Substitutions in a nanobody designed against a fungal acylphosphatase

The starting design is a nanobody (VHH) that sits across helices and neighbouring loops of its target, an acylphosphatase from Fungi incertae sedis. All structures and binding effects described here come from computation, and none has been measured in a laboratory.

Target sequence: MTPTPSIVSTGFEVFGKVQGVWFRKYCVENGNKLRVVGWVRNTDRGTVEGIVQGEADQVEVFKQRLKTGSPKSRVDRCEYTSQATIAKLEYSNFEKR

Starting nanobody sequence: QVQLVESGGGLVQAGGSLRLSCAASGFTVRKHFNYWYRQAPGKEREWVAAIDSGGDETEYADSVKGRFTISRDNAKNTVYLQMNSLKPEDTAVYYCYVFLYRNYWGQGTQVTVSA

Modelled complex:
Amino acid sequence: MTPTPSIVSTGFEVFGKVQGVWFRKYCVENGNKLRVVGWVRNTDRGTVEGIVQGEADQVEVFKQRLKTGSPKSRVDRCEYTSQATIAKLEYSNFEKR
Amino acid sequence: QVQLVESGGGLVQAGGSLRLSCAASGFTVRKHFNYWYRQAPGKEREWVAAIDSGGDETEYADSVKGRFTISRDNAKNTVYLQMNSLKPEDTAVYYCYVFLYRNYWGQGTQVTVSA
């Protein structure tokens, strides 16, 4: 097929020592560098969750950065949800919520 | 091309101080998290310090907190690590690191702290 880039949308939730360790700042920095869009927030469960949208290759790099985590974090696992190809981006940037 | 070049390492007595520099080219340090890591012989590379993209917040590994200070000079596009009250346990090759679209590491600078 033609090399048309796929635009994908992936929900995520990150488990471990991930709150209070710059994790959301880390995600915002990575998201803007990779030119992906979406959001990230802390949950009442002690996790970090969000959504990321962009070209498939860039979303995959973003997912790898979630697994690495910010310097003081310990990432035990990442869960991904609502993975889908989408027709257009639904956000204008990558923000902390 | 992105480059990170560390300097300022050397031999120092315990209790002494050194200031490491990481000169960056090919990108602007202010726009990114900047990190220092170190690797002692026979050990895995470990994180030492970080400064956020705004430059307002810093974080340190517990083993160096209160003794080391990360900073940067945006005009010189350079990141620093001021190391005070050095201990033999701080002996390592020190690396600066940044993530842009991929990982970039400097070549490292040796710090040796003698008893």

Residues are numbered sequentially along each chain, not by an antibody scheme. The binder's CDR1 lies against the target's helical Lys25, Glu29 and Lys33. CDR2 covers the target's loop residue Trp22 and forms salt bridges with Lys25 and Lys72, while the binder's Tyr35 and Trp47 rest on target Pro71. CDR3 reaches the target's helical Asn30, Lys33 and Arg65.

Each variant is built on and compared with the template, meaning the best design so far. Substitutions are always in the binder.

The first variant combines p.Ile51Val and p.Asp52Asn in CDR2. Ile51 only grazes the target's Trp22, while Asp52 forms a salt bridge with its Lys25. Predicted affinity decreases, and the template stays. The variant has no reliable modelled placement on the target. Asparagine lacks the charge for the salt bridge, which is a plausible cause, but the smaller residue at 51 could also contribute.

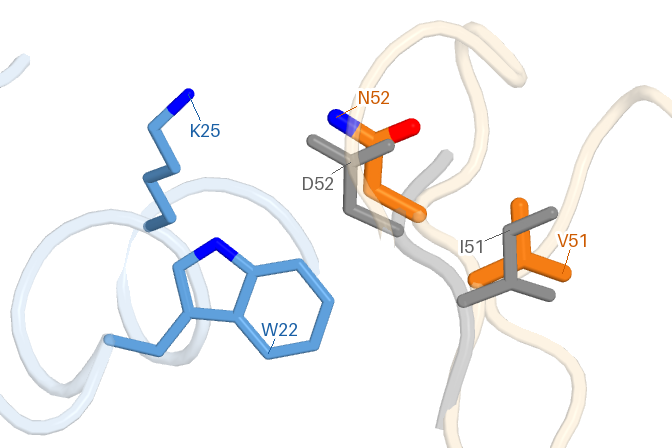
Substitutions p.Ile51Val and p.Asp52Asn near target Trp22 and Lys25, with old side chains in gray, new ones in orange and target residues in blue. Only one of the repeated predictions is pictured each time, with dashes for its possible hydrogen bonds; the text goes by what most predictions agree on, which may be fewer bonds.

The next variant pairs p.Glu57Met in CDR2 with p.Tyr101Phe in CDR3. Glu57 lies against the target's Trp22, hydrogen-bonds to it and makes a salt bridge with Lys25; Tyr101 has no lasting target contact. The pair is predicted to weaken binding and is dropped. No dependable complex emerges. Methionine cannot replace the polar interactions of a carboxylate, making position 57 the likelier cause, though it is not tested alone.

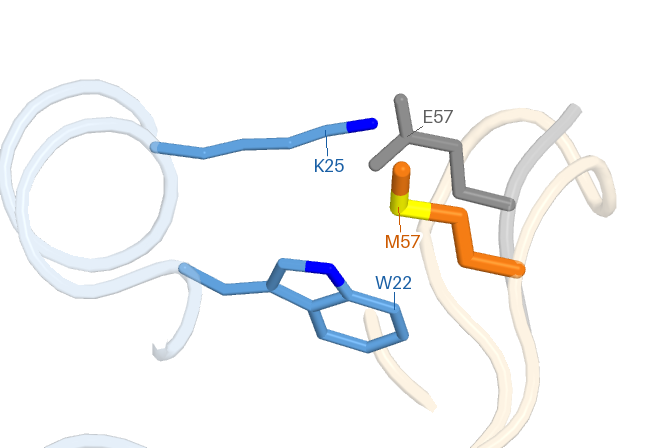
Substitution p.Glu57Met beside target Trp22 and Lys25.

Another pairing is p.His32Ser in CDR1 with p.Gly55Asp in CDR2. His32 presses against the target's Lys33 and hydrogen-bonds to it, whereas Gly55 makes no regular contact. Predicted affinity increases greatly, and this variant becomes the template. Ser32 only brushes target Glu29 and Lys33, Asp55 stays clear of the target, and Glu57 loses its contacts with Trp22. In CDR3, however, Phe99 now reaches the target's Leu34 and Leu100 settles against Lys33. A smaller residue at 32 may let CDR3 close in, and an added acid may suit this lysine-rich surface from a distance, but the two effects cannot be separated.

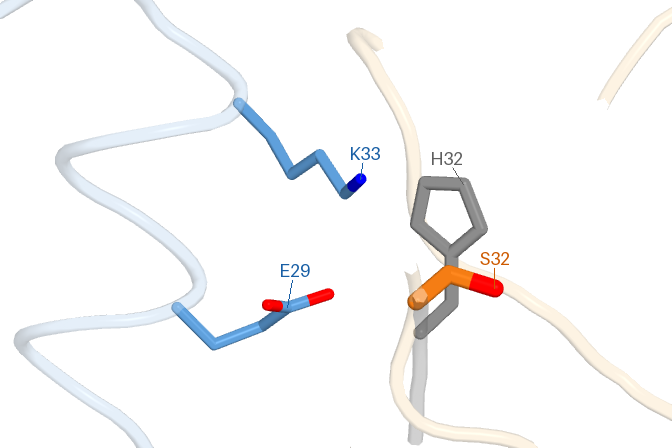
Substitution p.His32Ser beside target Glu29 and Lys33.

With p.Asp52Ile, a hydrophobic side chain replaces the aspartate that lies on the target's Trp22 and pairs with Lys25. This is predicted to be very harmful, and Asp52 is retained. Ile52 still touches both residues, and the binder gains packing from Phe33 to target Tyr26 and Pro71 and from Ala50 to Pro71. Yet the salt bridge at 52 is gone, as are those from Glu57 to Lys25 and Glu59 to Lys72. Extra nonpolar contact apparently cannot make up for the lost charge pairs.

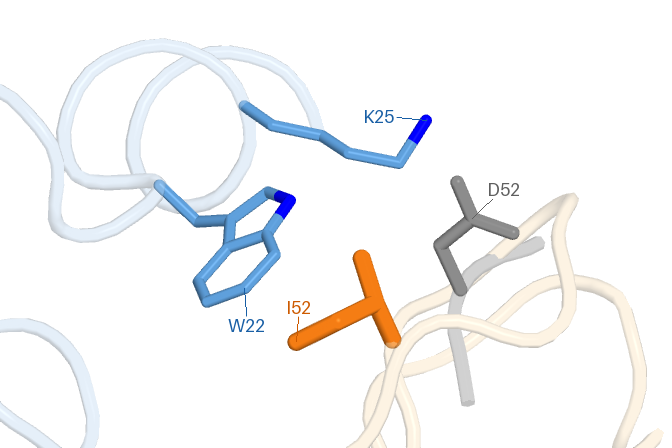
Substitution p.Asp52Ile beside target Trp22 and Lys25.

The substitution p.Ser32Gly removes the side chain of a residue in only light contact with the target's Glu29 and Lys33. Predicted affinity decreases sharply, so serine stays. The variant cannot be placed with confidence, which such slight contacts do not explain. Glycine may leave CDR1 too flexible to hold its shape.

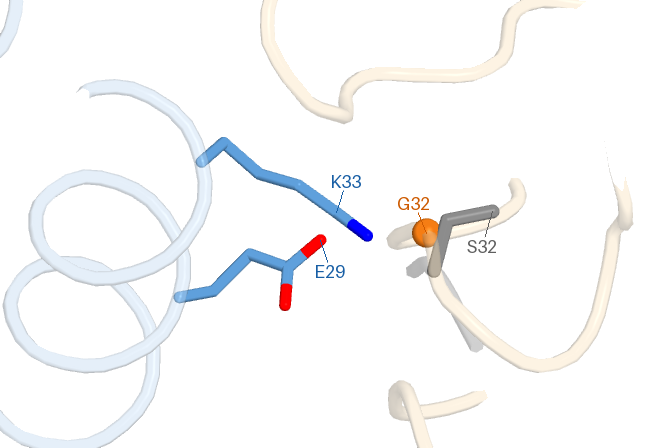
Substitution p.Ser32Gly, overlaid on the template's pose, near target Glu29 and Lys33.

In CDR2, p.Glu59Arg reverses the charge of a residue that rests on the target's Trp22 and forms a salt bridge with Lys72. The reversal is predicted to weaken binding severely and is not kept. The modelling finds no convincing arrangement for the complex. Arginine probably turns attraction to Lys72 into repulsion, in a region where the binder's Lys65 already brings a positive charge close.

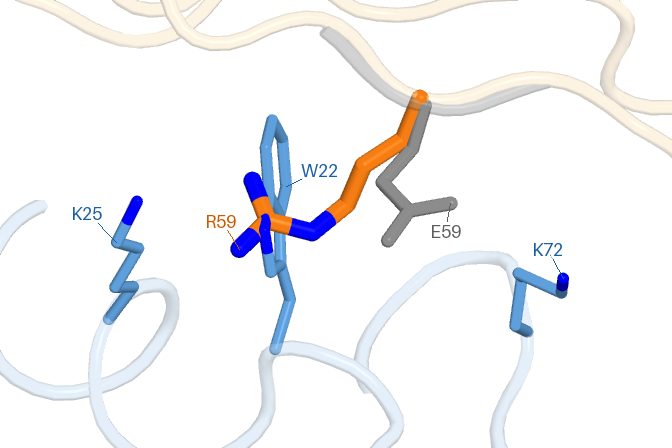
Substitution p.Glu59Arg, overlaid on the template's pose, with target Trp22, Lys25 and Lys72.

In CDR1, p.Phe33Ile exchanges an aromatic ring for a branched aliphatic side chain. Phe33 lies against the target's Trp22, Lys25 and Glu29, with a backbone hydrogen bond to Glu29. The substitution is predicted to be helpful and enters the template. Ile33 keeps the hydrogen bond and the packing with Glu29 but gives up the other contacts, while Glu57 returns to Trp22. The more compact side chain may leave CDR2 room to sit better around that tryptophan.

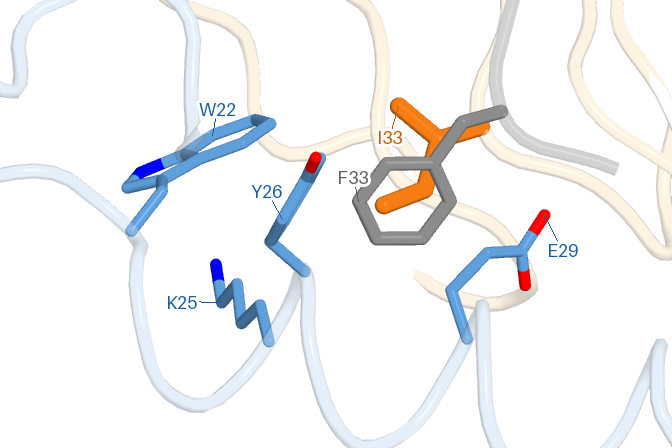
Substitution p.Phe33Ile among target Trp22, Lys25, Tyr26 and Glu29.

The following variant introduces charges through p.Ile33Lys and p.Phe99Glu. Ile33 contacts the target's Glu29, and Phe99 lies across its Asn30, Leu34 and Arg65. Together they bring a large decrease in predicted affinity, and neither is adopted. No trustworthy pose is found. Although each new charge has an opposite one nearby, both positions probably serve as nonpolar packing sites, where shedding water from a charged group is costly. Either substitution could be responsible.

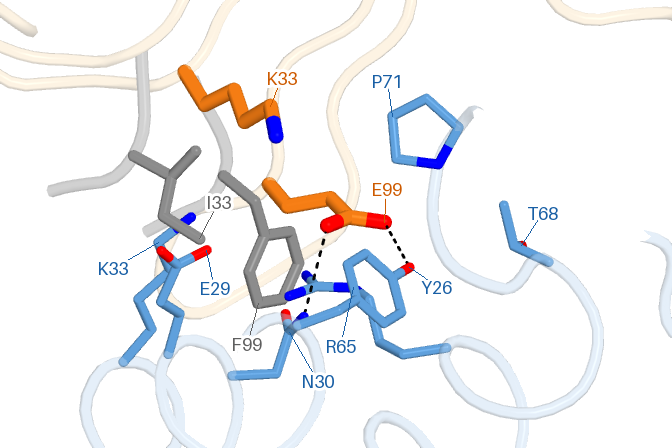
Substitutions p.Ile33Lys and p.Phe99Glu with target residues including Glu29, Asn30, Lys33 and Arg65.

The substitution p.Asp52Asn returns, this time with p.Leu100Ile. Asp52 now packs against the target's Trp22 and Lys25 and keeps its salt bridge to the latter, while Leu100 leans on Lys33. The combination is predicted to be strongly harmful, leaving the template as it is. The binder's position on the target becomes uncertain. Every variant that removes the charge at 52 has fared worse, which points to the salt bridge, although the different branching of Ile100 may also matter.

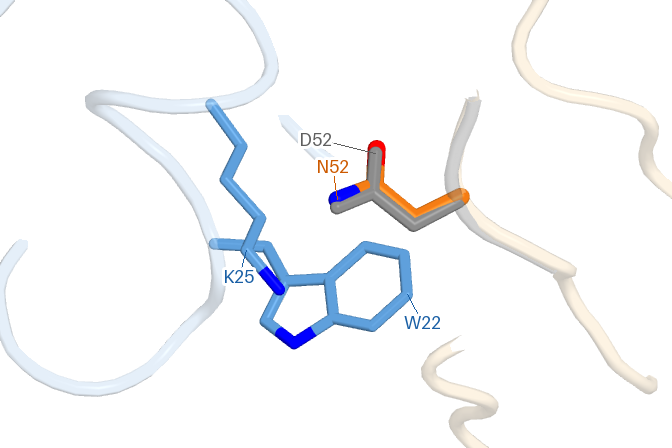
Substitution p.Asp52Asn, overlaid on the template's pose, beside target Trp22 and Lys25.

Next come p.Lys31Ser in CDR1 and p.Asp56Gly in CDR2. Lys31 hydrogen-bonds to the target's Lys33 through the backbone, and Asp56 has no persistent contact. The pair is predicted to be harmless but offers no gain, so it is not carried forward. Ser31 preserves the backbone bond, which presumably depends little on the side chain, and Gly56 stays off the target. A new hydrogen bond from Ser32 to target Lys33 and packing of Ile33 on Lys25 bring no net benefit.

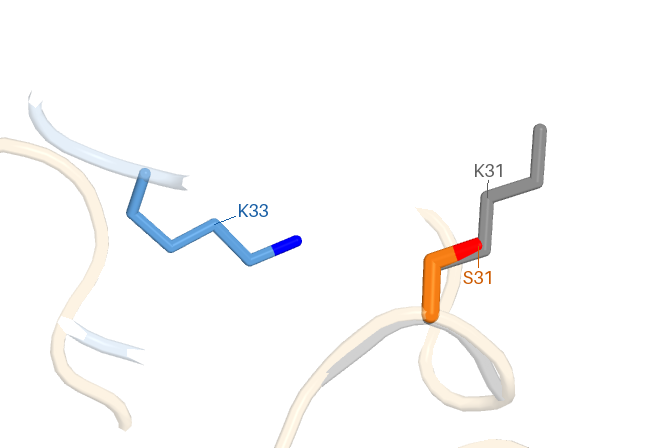
Substitution p.Lys31Ser beside target Lys33.

With p.Ser32Asn, a larger polar residue takes the place of the serine that skims the target's Glu29 and Lys33. Predicted affinity decreases steeply, and the template keeps Ser32. Asn32 forms a hydrogen bond to Lys33, but Leu100 loses its packing on that lysine. This resembles the starting design with His32, and suggests that a larger side chain here competes with CDR3 for Lys33.

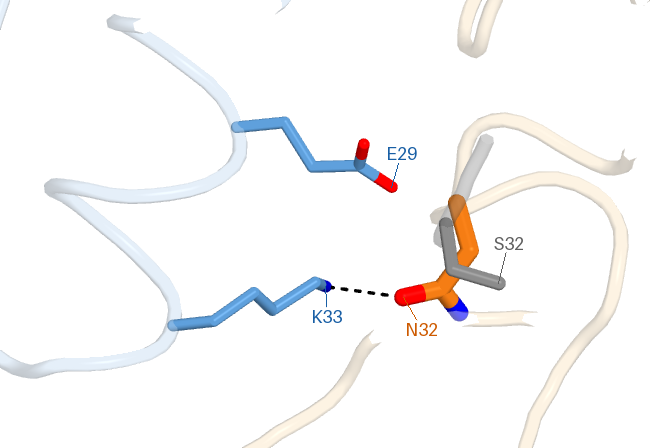
Substitution p.Ser32Asn beside target Glu29 and Lys33.

Another variant joins p.Lys31Ser to p.Tyr101Glu. Lys31 has its backbone bond to the target's Lys33, and Tyr101 makes glancing contact with Leu34 and Val61. Predicted affinity is essentially unchanged, and the template stands. Ser31 again keeps the bond, while Glu101 just reaches Leu34. Both side chains seem peripheral enough to accept quite different chemistry.

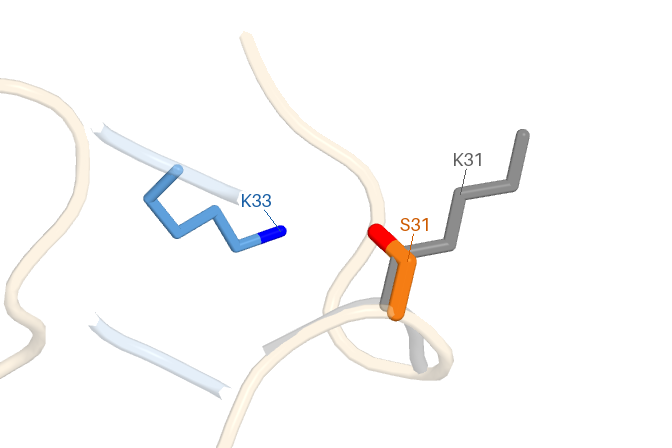
Substitution p.Lys31Ser next to target Lys33.

The substitution p.Ile33Tyr puts an aromatic ring where isoleucine packs against the target's Glu29 and bonds to it through the backbone. It is predicted to weaken binding greatly, so Ile33 remains. The model yields no well-defined complex. Phenylalanine was accommodated here, though less well than isoleucine, so the ring alone is an unlikely explanation; the added hydroxyl may crowd the site or be buried without a partner.

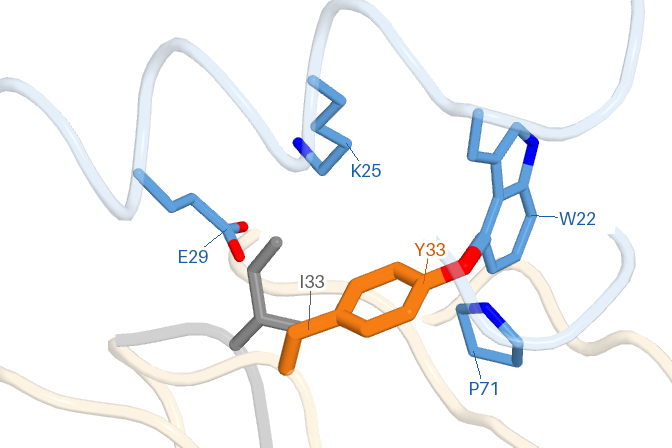
Substitution p.Ile33Tyr among target Trp22, Lys25, Glu29 and Pro71.

Tested alone, p.Asp56Gly alters a CDR2 residue with no consistent target contact. It is predicted to be harmless, with no advantage that would displace the template. Gly56 also makes no stable contact. This acid appears dispensable, probably because it has no partner on the target.

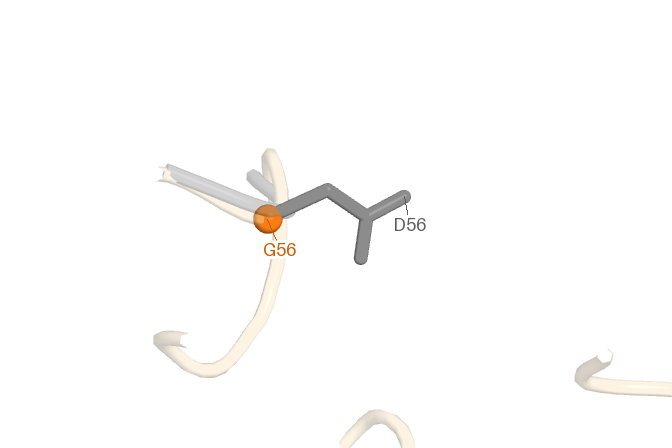
Substitution p.Asp56Gly, with no target residue near enough to be drawn.

A further variant combines p.Ser32Asp with p.Glu57Pro. Ser32 lies at the edge of the target's Glu29 and Lys33, while Glu57 packs against Trp22 and pairs with Lys25. Predicted affinity decreases by a wide margin, and both are discarded. No reliable binding geometry is obtained. Aspartate adds bulk and a like charge near target Glu29, and proline removes a salt bridge while constraining the backbone, so either could account for the loss.

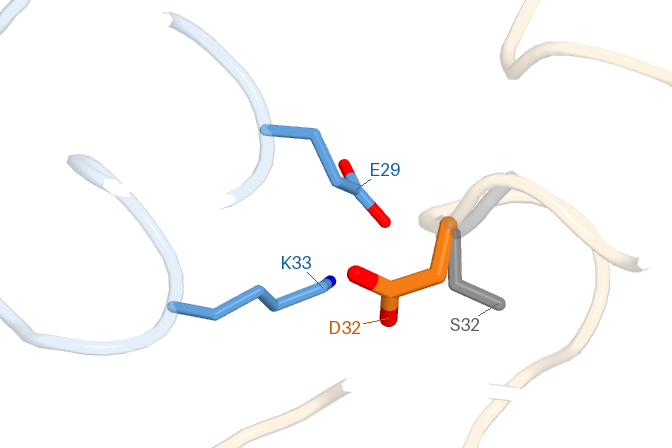
Substitution p.Ser32Asp, overlaid on the template's pose, near target Glu29 and Lys33.

The substitution p.Ile51Ala shortens a CDR2 residue that scarcely meets the target's Trp22. It is predicted to be highly harmful, and isoleucine is retained. The variant has no secure placement, and direct contacts offer little explanation. This residue usually points into the core of a nanobody, so it may support the loop that presents Asp52 and Glu57. That would also fit the earlier variant containing Val51.

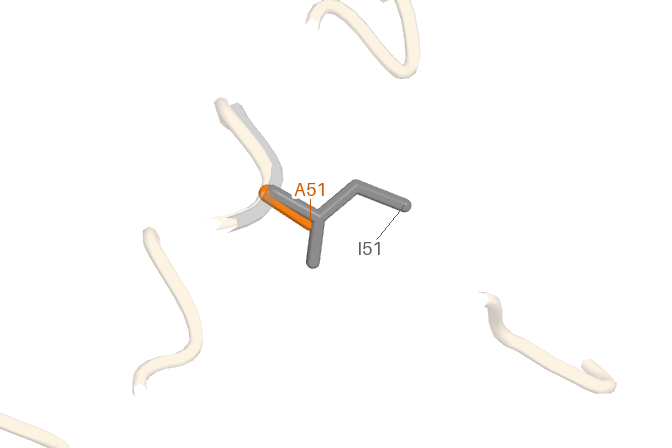
Substitution p.Ile51Ala, overlaid on the template's pose, with no target residue near enough to be drawn.

In CDR3, p.Phe99Leu replaces the ring that spans the target's Asn30, Leu34 and Arg65. The change is predicted to weaken binding substantially and is not adopted. Leu99 reaches only Arg65, and the hydrogen bonds from the binder's Tyr97 and Asn103 to that arginine disappear. Leu100 and Tyr101 form backbone bonds to it instead, and Tyr101 moves onto Leu34. The broad ring seems necessary to fill this site and hold CDR3 in its more favorable arrangement.

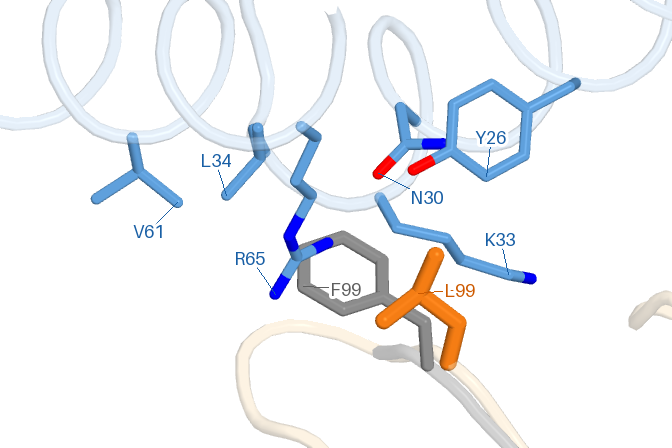
Substitution p.Phe99Leu among target residues including Asn30, Leu34 and Arg65.

The best design overall carries p.His32Ser, p.Phe33Ile and p.Gly55Asp. Its predicted affinity is far higher than that of the starting design, and its interface is modelled with confidence.

Final nanobody sequence: QVQLVESGGGLVQAGGSLRLSCAASGFTVRKSINYWYRQAPGKEREWVAAIDSGDDETEYADSVKGRFTISRDNAKNTVYLQMNSLKPEDTAVYYCYVFLYRNYWGQGTQVTVSA

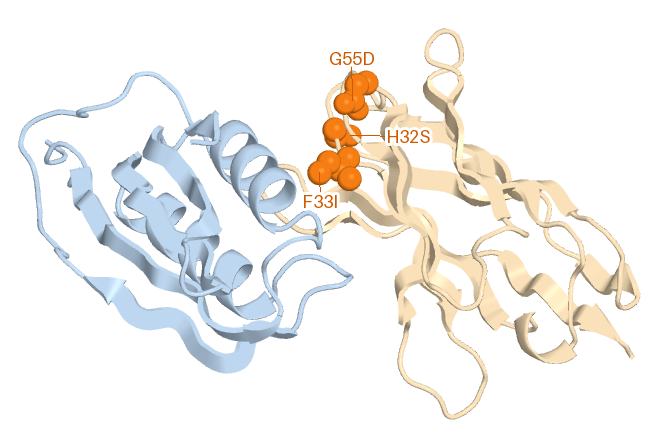
The whole final complex, with the target in pale blue, the binder in pale orange and the side chains that differ from the start as orange spheres.

For this target, the predictions favor acidic binder residues around Trp22: Asp52 and Glu57 facing the target's Lys25, and Glu59 facing its Lys72. Ile51 appears to support them from behind. In CDR1 they favor serine at 32 and a compact hydrophobic residue, isoleucine, at 33 against target Glu29. In CDR3 they favor the aromatic Phe99 across target Asn30, Leu34 and Arg65, with Leu100 on Lys33. The binder's Tyr97 and Asn103 bond to target Arg65, its Ala50 meets Trp22, and its Tyr35 and Trp47 cover Pro71, but these positions remain untested.

The predictions argue against neutralizing or reversing the paired acids, shrinking residue 51 or 99, placing glycine or a larger side chain at 32, and putting tyrosine at 33. Charges at 33 and 99 are disfavored at least in combination. Binder positions 31, 56 and 101 tolerate some changes and look like the safest places to vary.